# Mutating a minibinder against a Streptomyces bulb-type lectin domain-containing protein

The surface this binder covers has two parts. One is a largely hydrophobic helix near the target's N-terminus. The other is a patch of loops and strands, where aromatic side chains and a methionine lie among polar and acidic groups. The target is a bulb-type lectin domain-containing protein from Streptomyces, possibly just one domain of it.

Target sequence: MTSKPKGKLMRTLMVGAAVLASLTLTTSAHAAAGSDHLNAGEALYPGQSISNETASGLTTLTMQDNGDLVLQASDGRVCWHSNTTTGFYAIYQSDDNFVVYDQGNHPVWASGTQGDGGDTTNVNMYGQVWVGEDEITGGYCVQ

Starting binder, 86 residues: MAEVDPEEAARDIIEVAFGSREAFLEEFLSVPRKYAGDYPKEEEVKEQWLELIREFLAEYYGVEDVDDRTVLQILLILAKVAIENE

Predicted starting complex, target first:
């Protein structure tokens, strides 16, 4: 008897997902430090981060004062980092590249995703970082 | 507010709404690939999941006033189950 409601719920989910994929003309919500994404031209300066709720709490991507761009789970575990020492800001560019620059505006790390498509860099509810349509962290940053 | 155990609700969603863990994984994991990197679409899909969880709670548990944090917890538990089975 409960299988009938199950079937309807499953179909509603599939239809809803497909419809949402068609258009997103809702605001390009600008991302500033404290949200879950960066739009093109937006950056993280030292101490700024984007984050999202996951099953284990907030997963956070931070441009740290020590020059490293770091993805951390809620318990502080480092899941991924740019491994840079001179980074000053991390910016998602209109060419779809995500780049860490030093104070002289020299790139010290890049995602290398230019031209691959997409509109944001984000941290999702699975604890992944996506740069446009490319997942760059290779795993799930949750505990 | 109605009290719902998020762990129990997540298990019931998998077993009742999807019918099996395999069916759940197939549906739930396919969404990230369809909308990856498109933040407005990902957020809209997340909101659709939250709405559908509320529909399940109303239909199966008969409760309609579950707070937003509890509904989010259910979604995040579903995500954790999906991740653990990768």

Every structure and binding outcome here comes from computation, not experiment. Each mutant is built on, and compared with, the best design so far, which I call the baseline. Mutations are always in the binder.

## 1. Ala36→Ile and Leu76→Ile

Ala36, in a loop, rests on target Trp130, while Leu76 in helix 4 lies against target Glu53, Thr54, Ala55 and Met125. Introduced together, the isoleucines severely impair predicted binding. No reliable pose emerges. Their β-branching may crowd snug sites, but either could be responsible, and neither is kept.

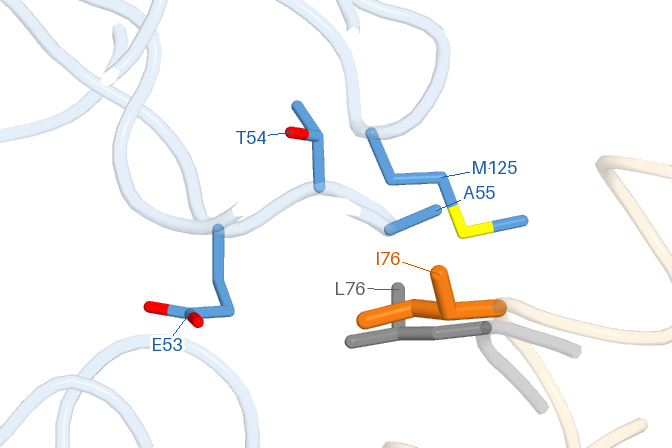
Leu76→Ile, with the old side chain gray, the new one orange, and target Glu53, Thr54, Ala55 and Met125 blue. Dashes in these pictures mark polar contacts in a single prediction; the text counts only contacts that most of the models share.

## 2. Gln48→Ala

Gln48 in helix 3 leans on target Leu20. With alanine there, the modelled complex is weaker, so the baseline stands. Ala48 only grazes target Val19, and the binder shifts, bringing its Glu44 against target Thr24. A methyl group is probably too short to replace glutamine's packing.

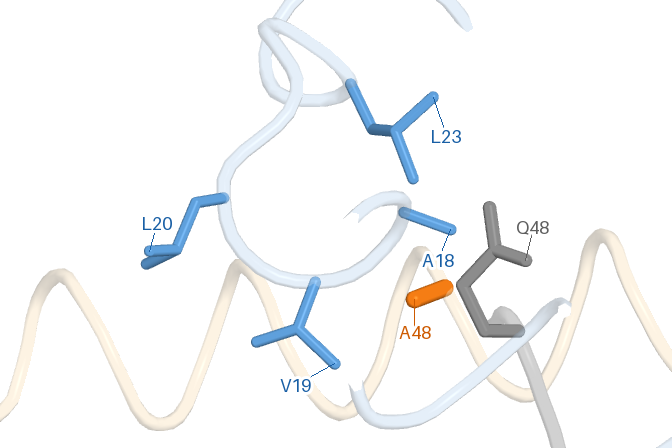
Gln48→Ala beside target Ala18, Val19, Leu20 and Leu23.

## 3. Ala17→Phe, Tyr35→Phe and Tyr39→Arg

Ala17 in helix 1 contacts target Leu9, and Tyr35 in helix 2 brushes target Ala21. Tyr39 in helix 3 sits against target Asp36, His37 and Thr120, hydrogen-bonding to the aspartate. Grafting on all three leaves the predicted grip about the same, and they are set aside.

Arg39 makes a salt bridge to target Asp36 and a hydrogen bond to His37, Phe17 finds target Met10, and Phe35 has no steady partner. Losses elsewhere may cancel the gains: binder Phe18, Phe28 and Glu42 give up interactions with target Leu13, Met125 and Asn122, respectively.

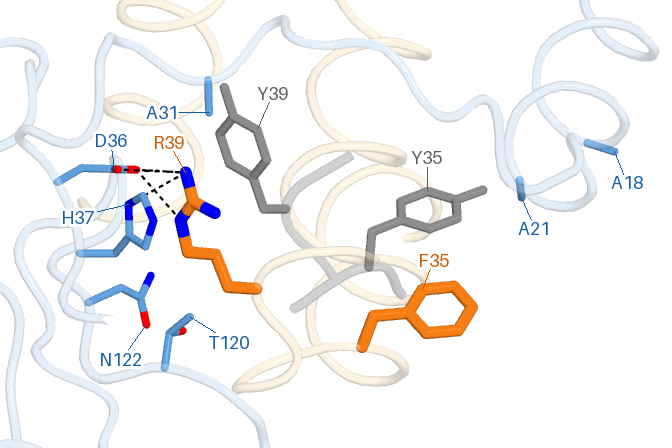
Tyr39→Arg and Tyr35→Phe, with target residues including Ala21, Asp36, His37, Thr120 and Asn122.

## 4. Val16→Ser, Ile83→Phe and Glu86→Leu

Val16 in helix 1 skims target Lys6. Ile83 in helix 4 nestles against target Tyr126 and Tyr140, and the terminal Glu86 hydrogen-bonds to the latter. In this binder, the three mutations greatly impair computed binding and are dropped. There is no trustworthy pose to inspect, though leucine's side chain cannot make that hydrogen bond and phenylalanine may crowd the tyrosines.

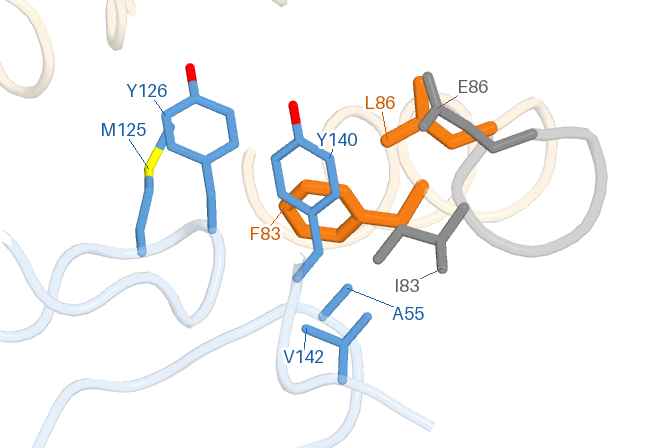
Ile83→Phe and Glu86→Leu near target Ala55, Met125, Tyr126, Tyr140 and Val142.

## 5. Arg21→Leu

Arg21 in helix 2 has no lasting contact with the target. When leucine is introduced, the predicted complex is hardly different in strength, and arginine stays. Leu21 finds no partner either. The pose shifts and sheds some packing against target Leu9 and Leu13, at no evident cost.

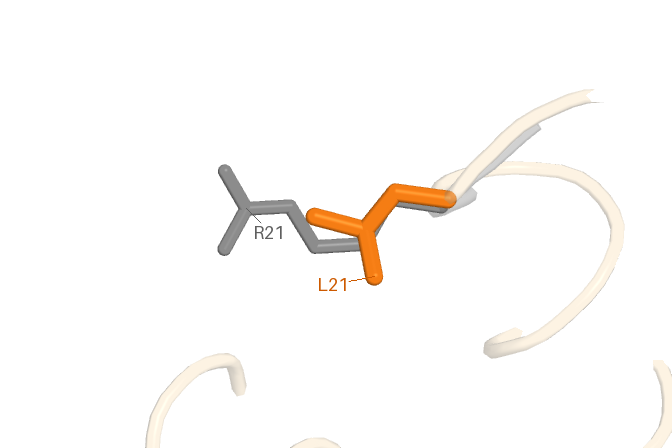
Arg21→Leu, with no target residue close enough to draw.

## 6. Ala17→Leu, Glu43→Gln and Gln48→Ala

Ala17 touches target Leu9 and Gln48 touches target Leu20, while Glu43 in helix 3 holds its negative charge near target Asp36. Grafting this set onto the baseline improves its predicted grip, and the mutant becomes the baseline.

Neither Leu17 nor Ala48 makes steady contact, and Gln43 just reaches target Asp36. Binder Tyr39 gains a hydrogen bond to target His37 and packing against Asn122, while more contacts with the target helix lapse. Relief of charge repulsion is plausible, particularly as Gln48→Ala alone was unfavorable, but Glu43→Gln is not tested separately.

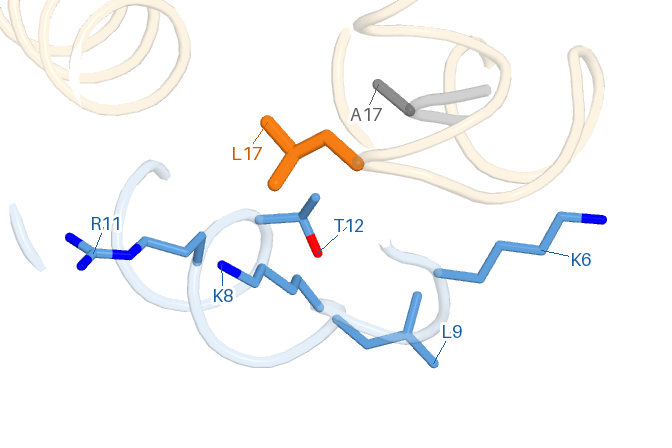
Ala17→Leu beside target Lys6, Lys8, Leu9, Arg11 and Thr12.

## 7. Phe18→Thr, Tyr60→Trp and Leu76→Arg

Phe18 in helix 1 grazes target Leu9, Tyr60 in helix 3 rests on target Pro5, and Leu76 spans target residues 53–55 and Met125. Once introduced, these mutations impair predicted binding and are discarded. Arg76 keeps the other partners but loses the methionine, Thr18 has no steady contact, and Trp60 scarcely meets the proline. Thinner hydrophobic packing may explain the decline.

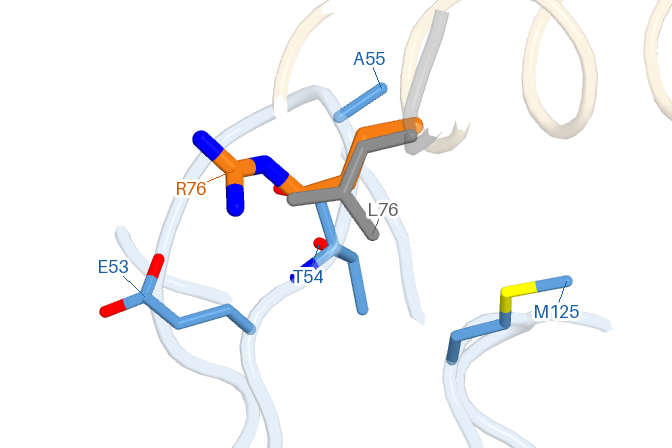
Leu76→Arg with target Glu53, Thr54, Ala55 and Met125.

## 8. Glu64→Asp

Glu64 sits in a loop without a stable target partner. With aspartate, the modelled complex is about as tight, and the baseline holds. Asp64 is equally unengaged, so shortening the side chain while keeping its charge presumably matters little.

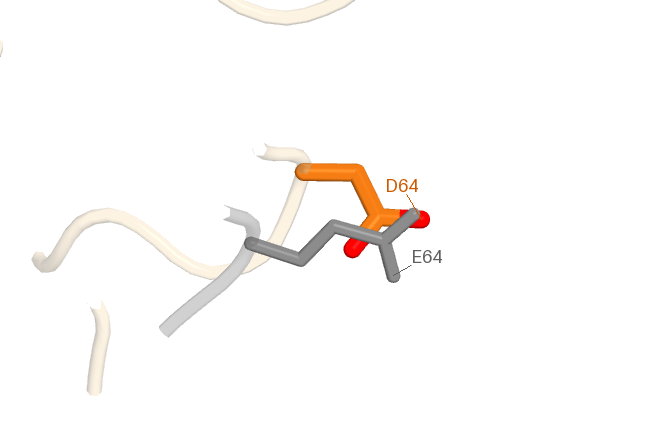
Glu64→Asp, with no target residue within drawing range.

## 9. Phe28→Ile and Lys34→Asp

Both lie in helix 2, where Phe28 presses against target Tyr126 and Lys34 makes no consistent contact. Adding the pair improves the computed grip, and both are carried forward. The pose moves, Ile28 only brushes the tyrosine, and Asp34 has no partner. These contacts do not explain the gain.

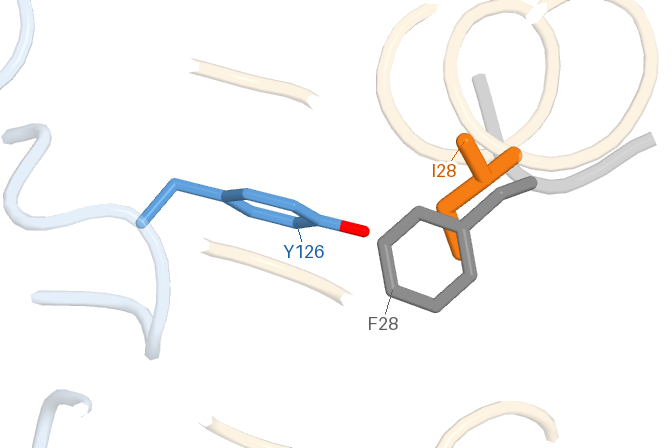
Phe28→Ile beside target Tyr126, with the old binder laid onto the new pose.

## 10. Pro32→Lys

Pro32, also in helix 2, lies against target Tyr126. Lysine here improves predicted binding and joins the baseline. Lys32 keeps that contact and extends to target Tyr140, adding packing and a hydrogen bond. Its methylenes probably suit the aromatic rings while its amine can meet a hydroxyl; removing proline may also ease the helix.

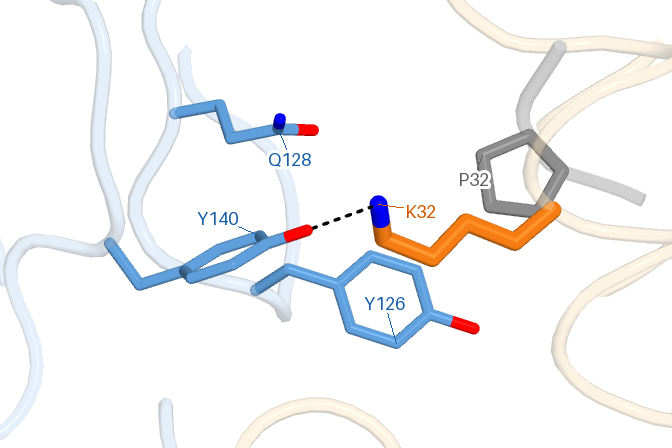
Pro32→Lys with target Tyr126, Gln128 and Tyr140.

## 11. Lys32→Val

Lys32 touches target Tyr126 and Tyr140, hydrogen-bonding to the second. When valine is introduced, the complex is predicted to be far weaker, so lysine stays. No dependable pose remains. Losing the hydrogen bond seems insufficient, since proline managed without it. Valine's β-branch may fit poorly in this helix or against the tyrosines.

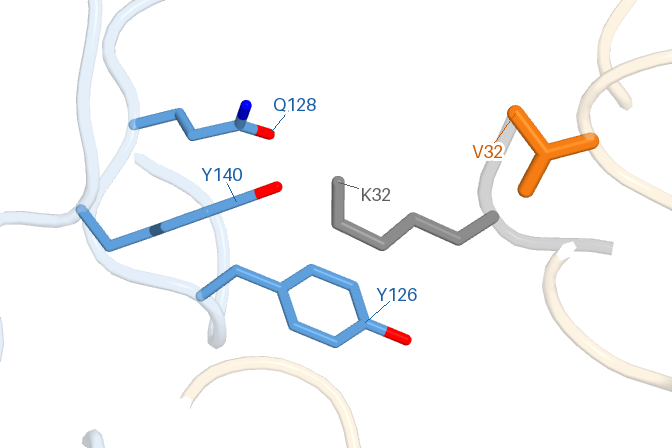
Lys32→Val laid onto the earlier design's pose, with target Tyr126, Gln128 and Tyr140.

## 12. Val16→Glu

Val16 now has no persistent target contact. Grafting in glutamate leaves the expected grip essentially unchanged, and valine is retained. Although the pose shifts, Glu16 engages nothing steadily, which probably explains why the charge is tolerated.

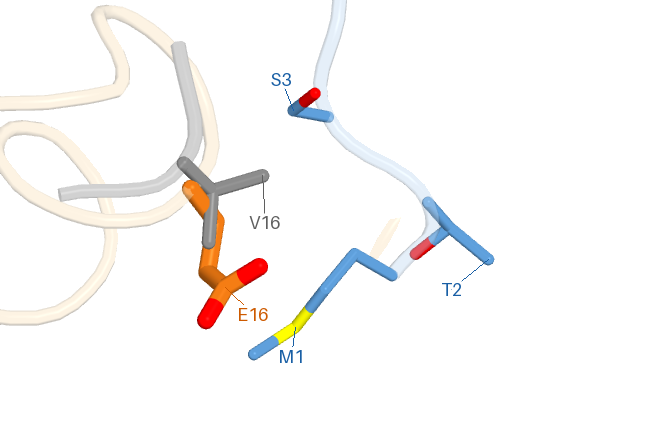
Val16→Glu near target Met1, Thr2 and Ser3.

## 13. Glu44→Arg

Glu44 in helix 3 rests against target Ala17. Reversing its charge has no appreciable effect on predicted binding, and the change is not kept. Arg44 contacts target Ser22 and hydrogen-bonds to its backbone, while binder Lys46 and Leu72 pick up target Met125 and Glu53. The added contacts bring no net benefit, for reasons the structure leaves unclear.

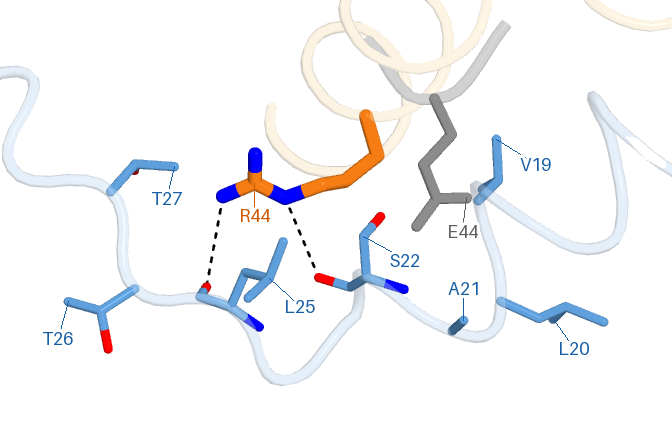
Glu44→Arg with target residues including Val19, Leu20, Ala21 and Ser22.

## 14. Glu59→Gln

Glu59 in helix 3 forms a salt bridge with target Lys8. With the neutral amide, the computed complex is about as strong, and the baseline is unchanged. Gln59 loses the bridge and merely skims target Ser3, suggesting that the ion pair contributes little.

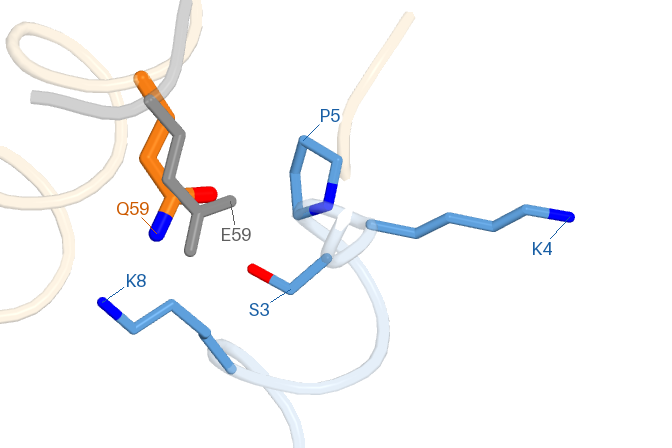
Glu59→Gln near target Ser3, Lys4, Pro5 and Lys8.

## 15. Ile28→Phe

Ile28 makes only glancing contact with target Tyr126. Grafting phenylalanine back improves the predicted grip and gives a new baseline. Phe28 settles against the tyrosine, and binder Lys46 and Leu72 gain target Met125 and Glu53. Some contacts go, including binder Glu42's hydrogen bond to target Asn122.

Aromatic packing is a likely reason. The gain in mutant 9 may therefore have come from Lys34→Asp, or Lys32 may have changed what position 28 prefers.

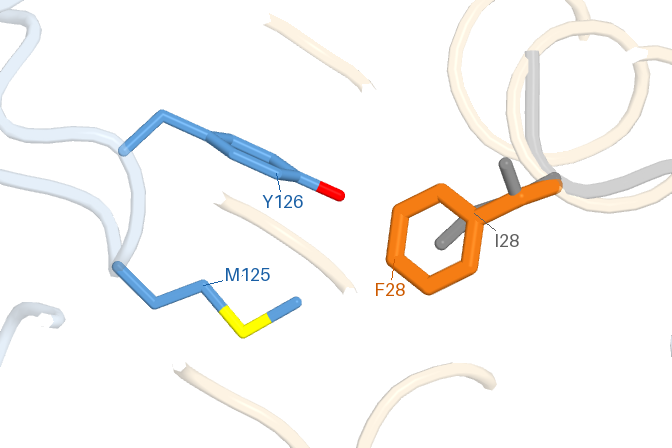
Ile28→Phe with target Met125 and Tyr126, the old binder laid onto the new pose.

## 16. Val16→Pro, Lys41→Ala and Phe56→Thr

In helix 3, Lys41 brushes target Ser22, while Phe56, like Val16 in helix 1, lacks a steady partner. Together the mutations have little effect on modelled binding and are left out. None of the new residues engages the target, so these positions seem peripheral. Binder Lys80 gains target Val142 as binder Val45 leaves target Val19.

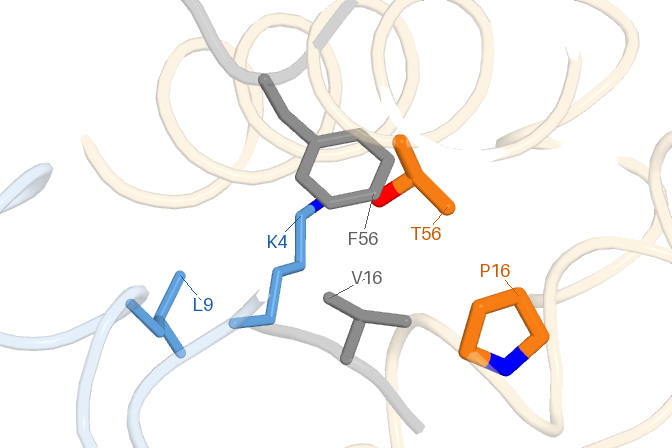
Val16→Pro and Phe56→Thr near target Lys4 and Leu9.

## 17. Phe28→Tyr

Phe28 lies against target Tyr126. When the hydroxyl is added, the predicted complex is about equally tight, and phenylalanine stays. Tyr28 keeps the packing and hydrogen-bonds to that tyrosine, while binder Tyr39 loses target Thr120. The ring appears to matter more than the hydroxyl.

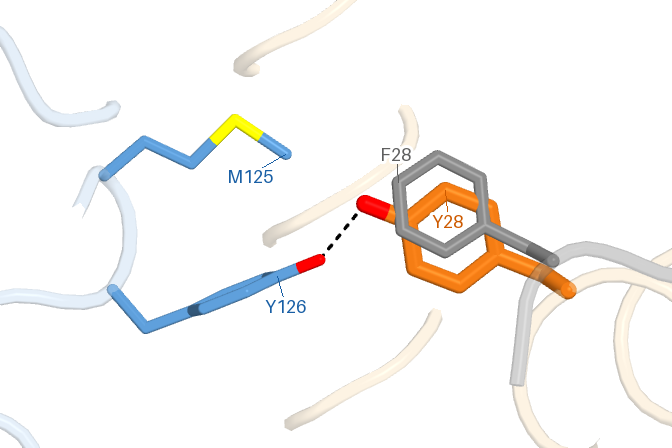
Phe28→Tyr beside target Met125 and Tyr126.

## What this target wants from a binder

The best design is mutant 15, predicted to bind far better than the start, with a confidently modelled interface. It carries Ala17→Leu, Pro32→Lys, Lys34→Asp, Glu43→Gln and Gln48→Ala.

Final sequence: MAEVDPEEAARDIIEVLFGSREAFLEEFLSVKRDYAGDYPKEQEVKEAWLELIREFLAEYYGVEDVDDRTVLQILLILAKVAIENE

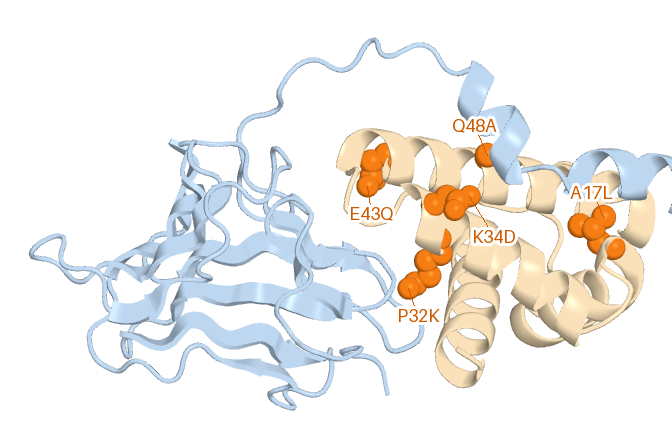
The final complex, with the target pale blue, the binder pale orange and side chains that differ from the start as orange spheres.

The predictions favor a binder that surrounds target Tyr126 and Tyr140. Single mutations support an aromatic ring at binder position 28 and lysine, long with a polar tip, at 32. Binder Ala79, Ile83 and Glu86 complete this patch.

With less direct evidence, they favor keeping binder Leu76 against target Met125 and residues 53–55, and a small residue at binder position 36 against target Trp130. Near target Asp36 and His37, they suggest a hydrogen-bonding side chain such as tyrosine at binder position 39 and a neutral one at 43. Contacts along the target's N-terminal helix look more negotiable, although trimming binder Gln48 alone is unfavorable.

The predictions argue most clearly against valine at binder position 32. Isoleucine at 36 or 76, arginine at 76, phenylalanine at 83 and leucine at 86 also deserve caution, though each fares poorly only as part of a combination and is never tested alone.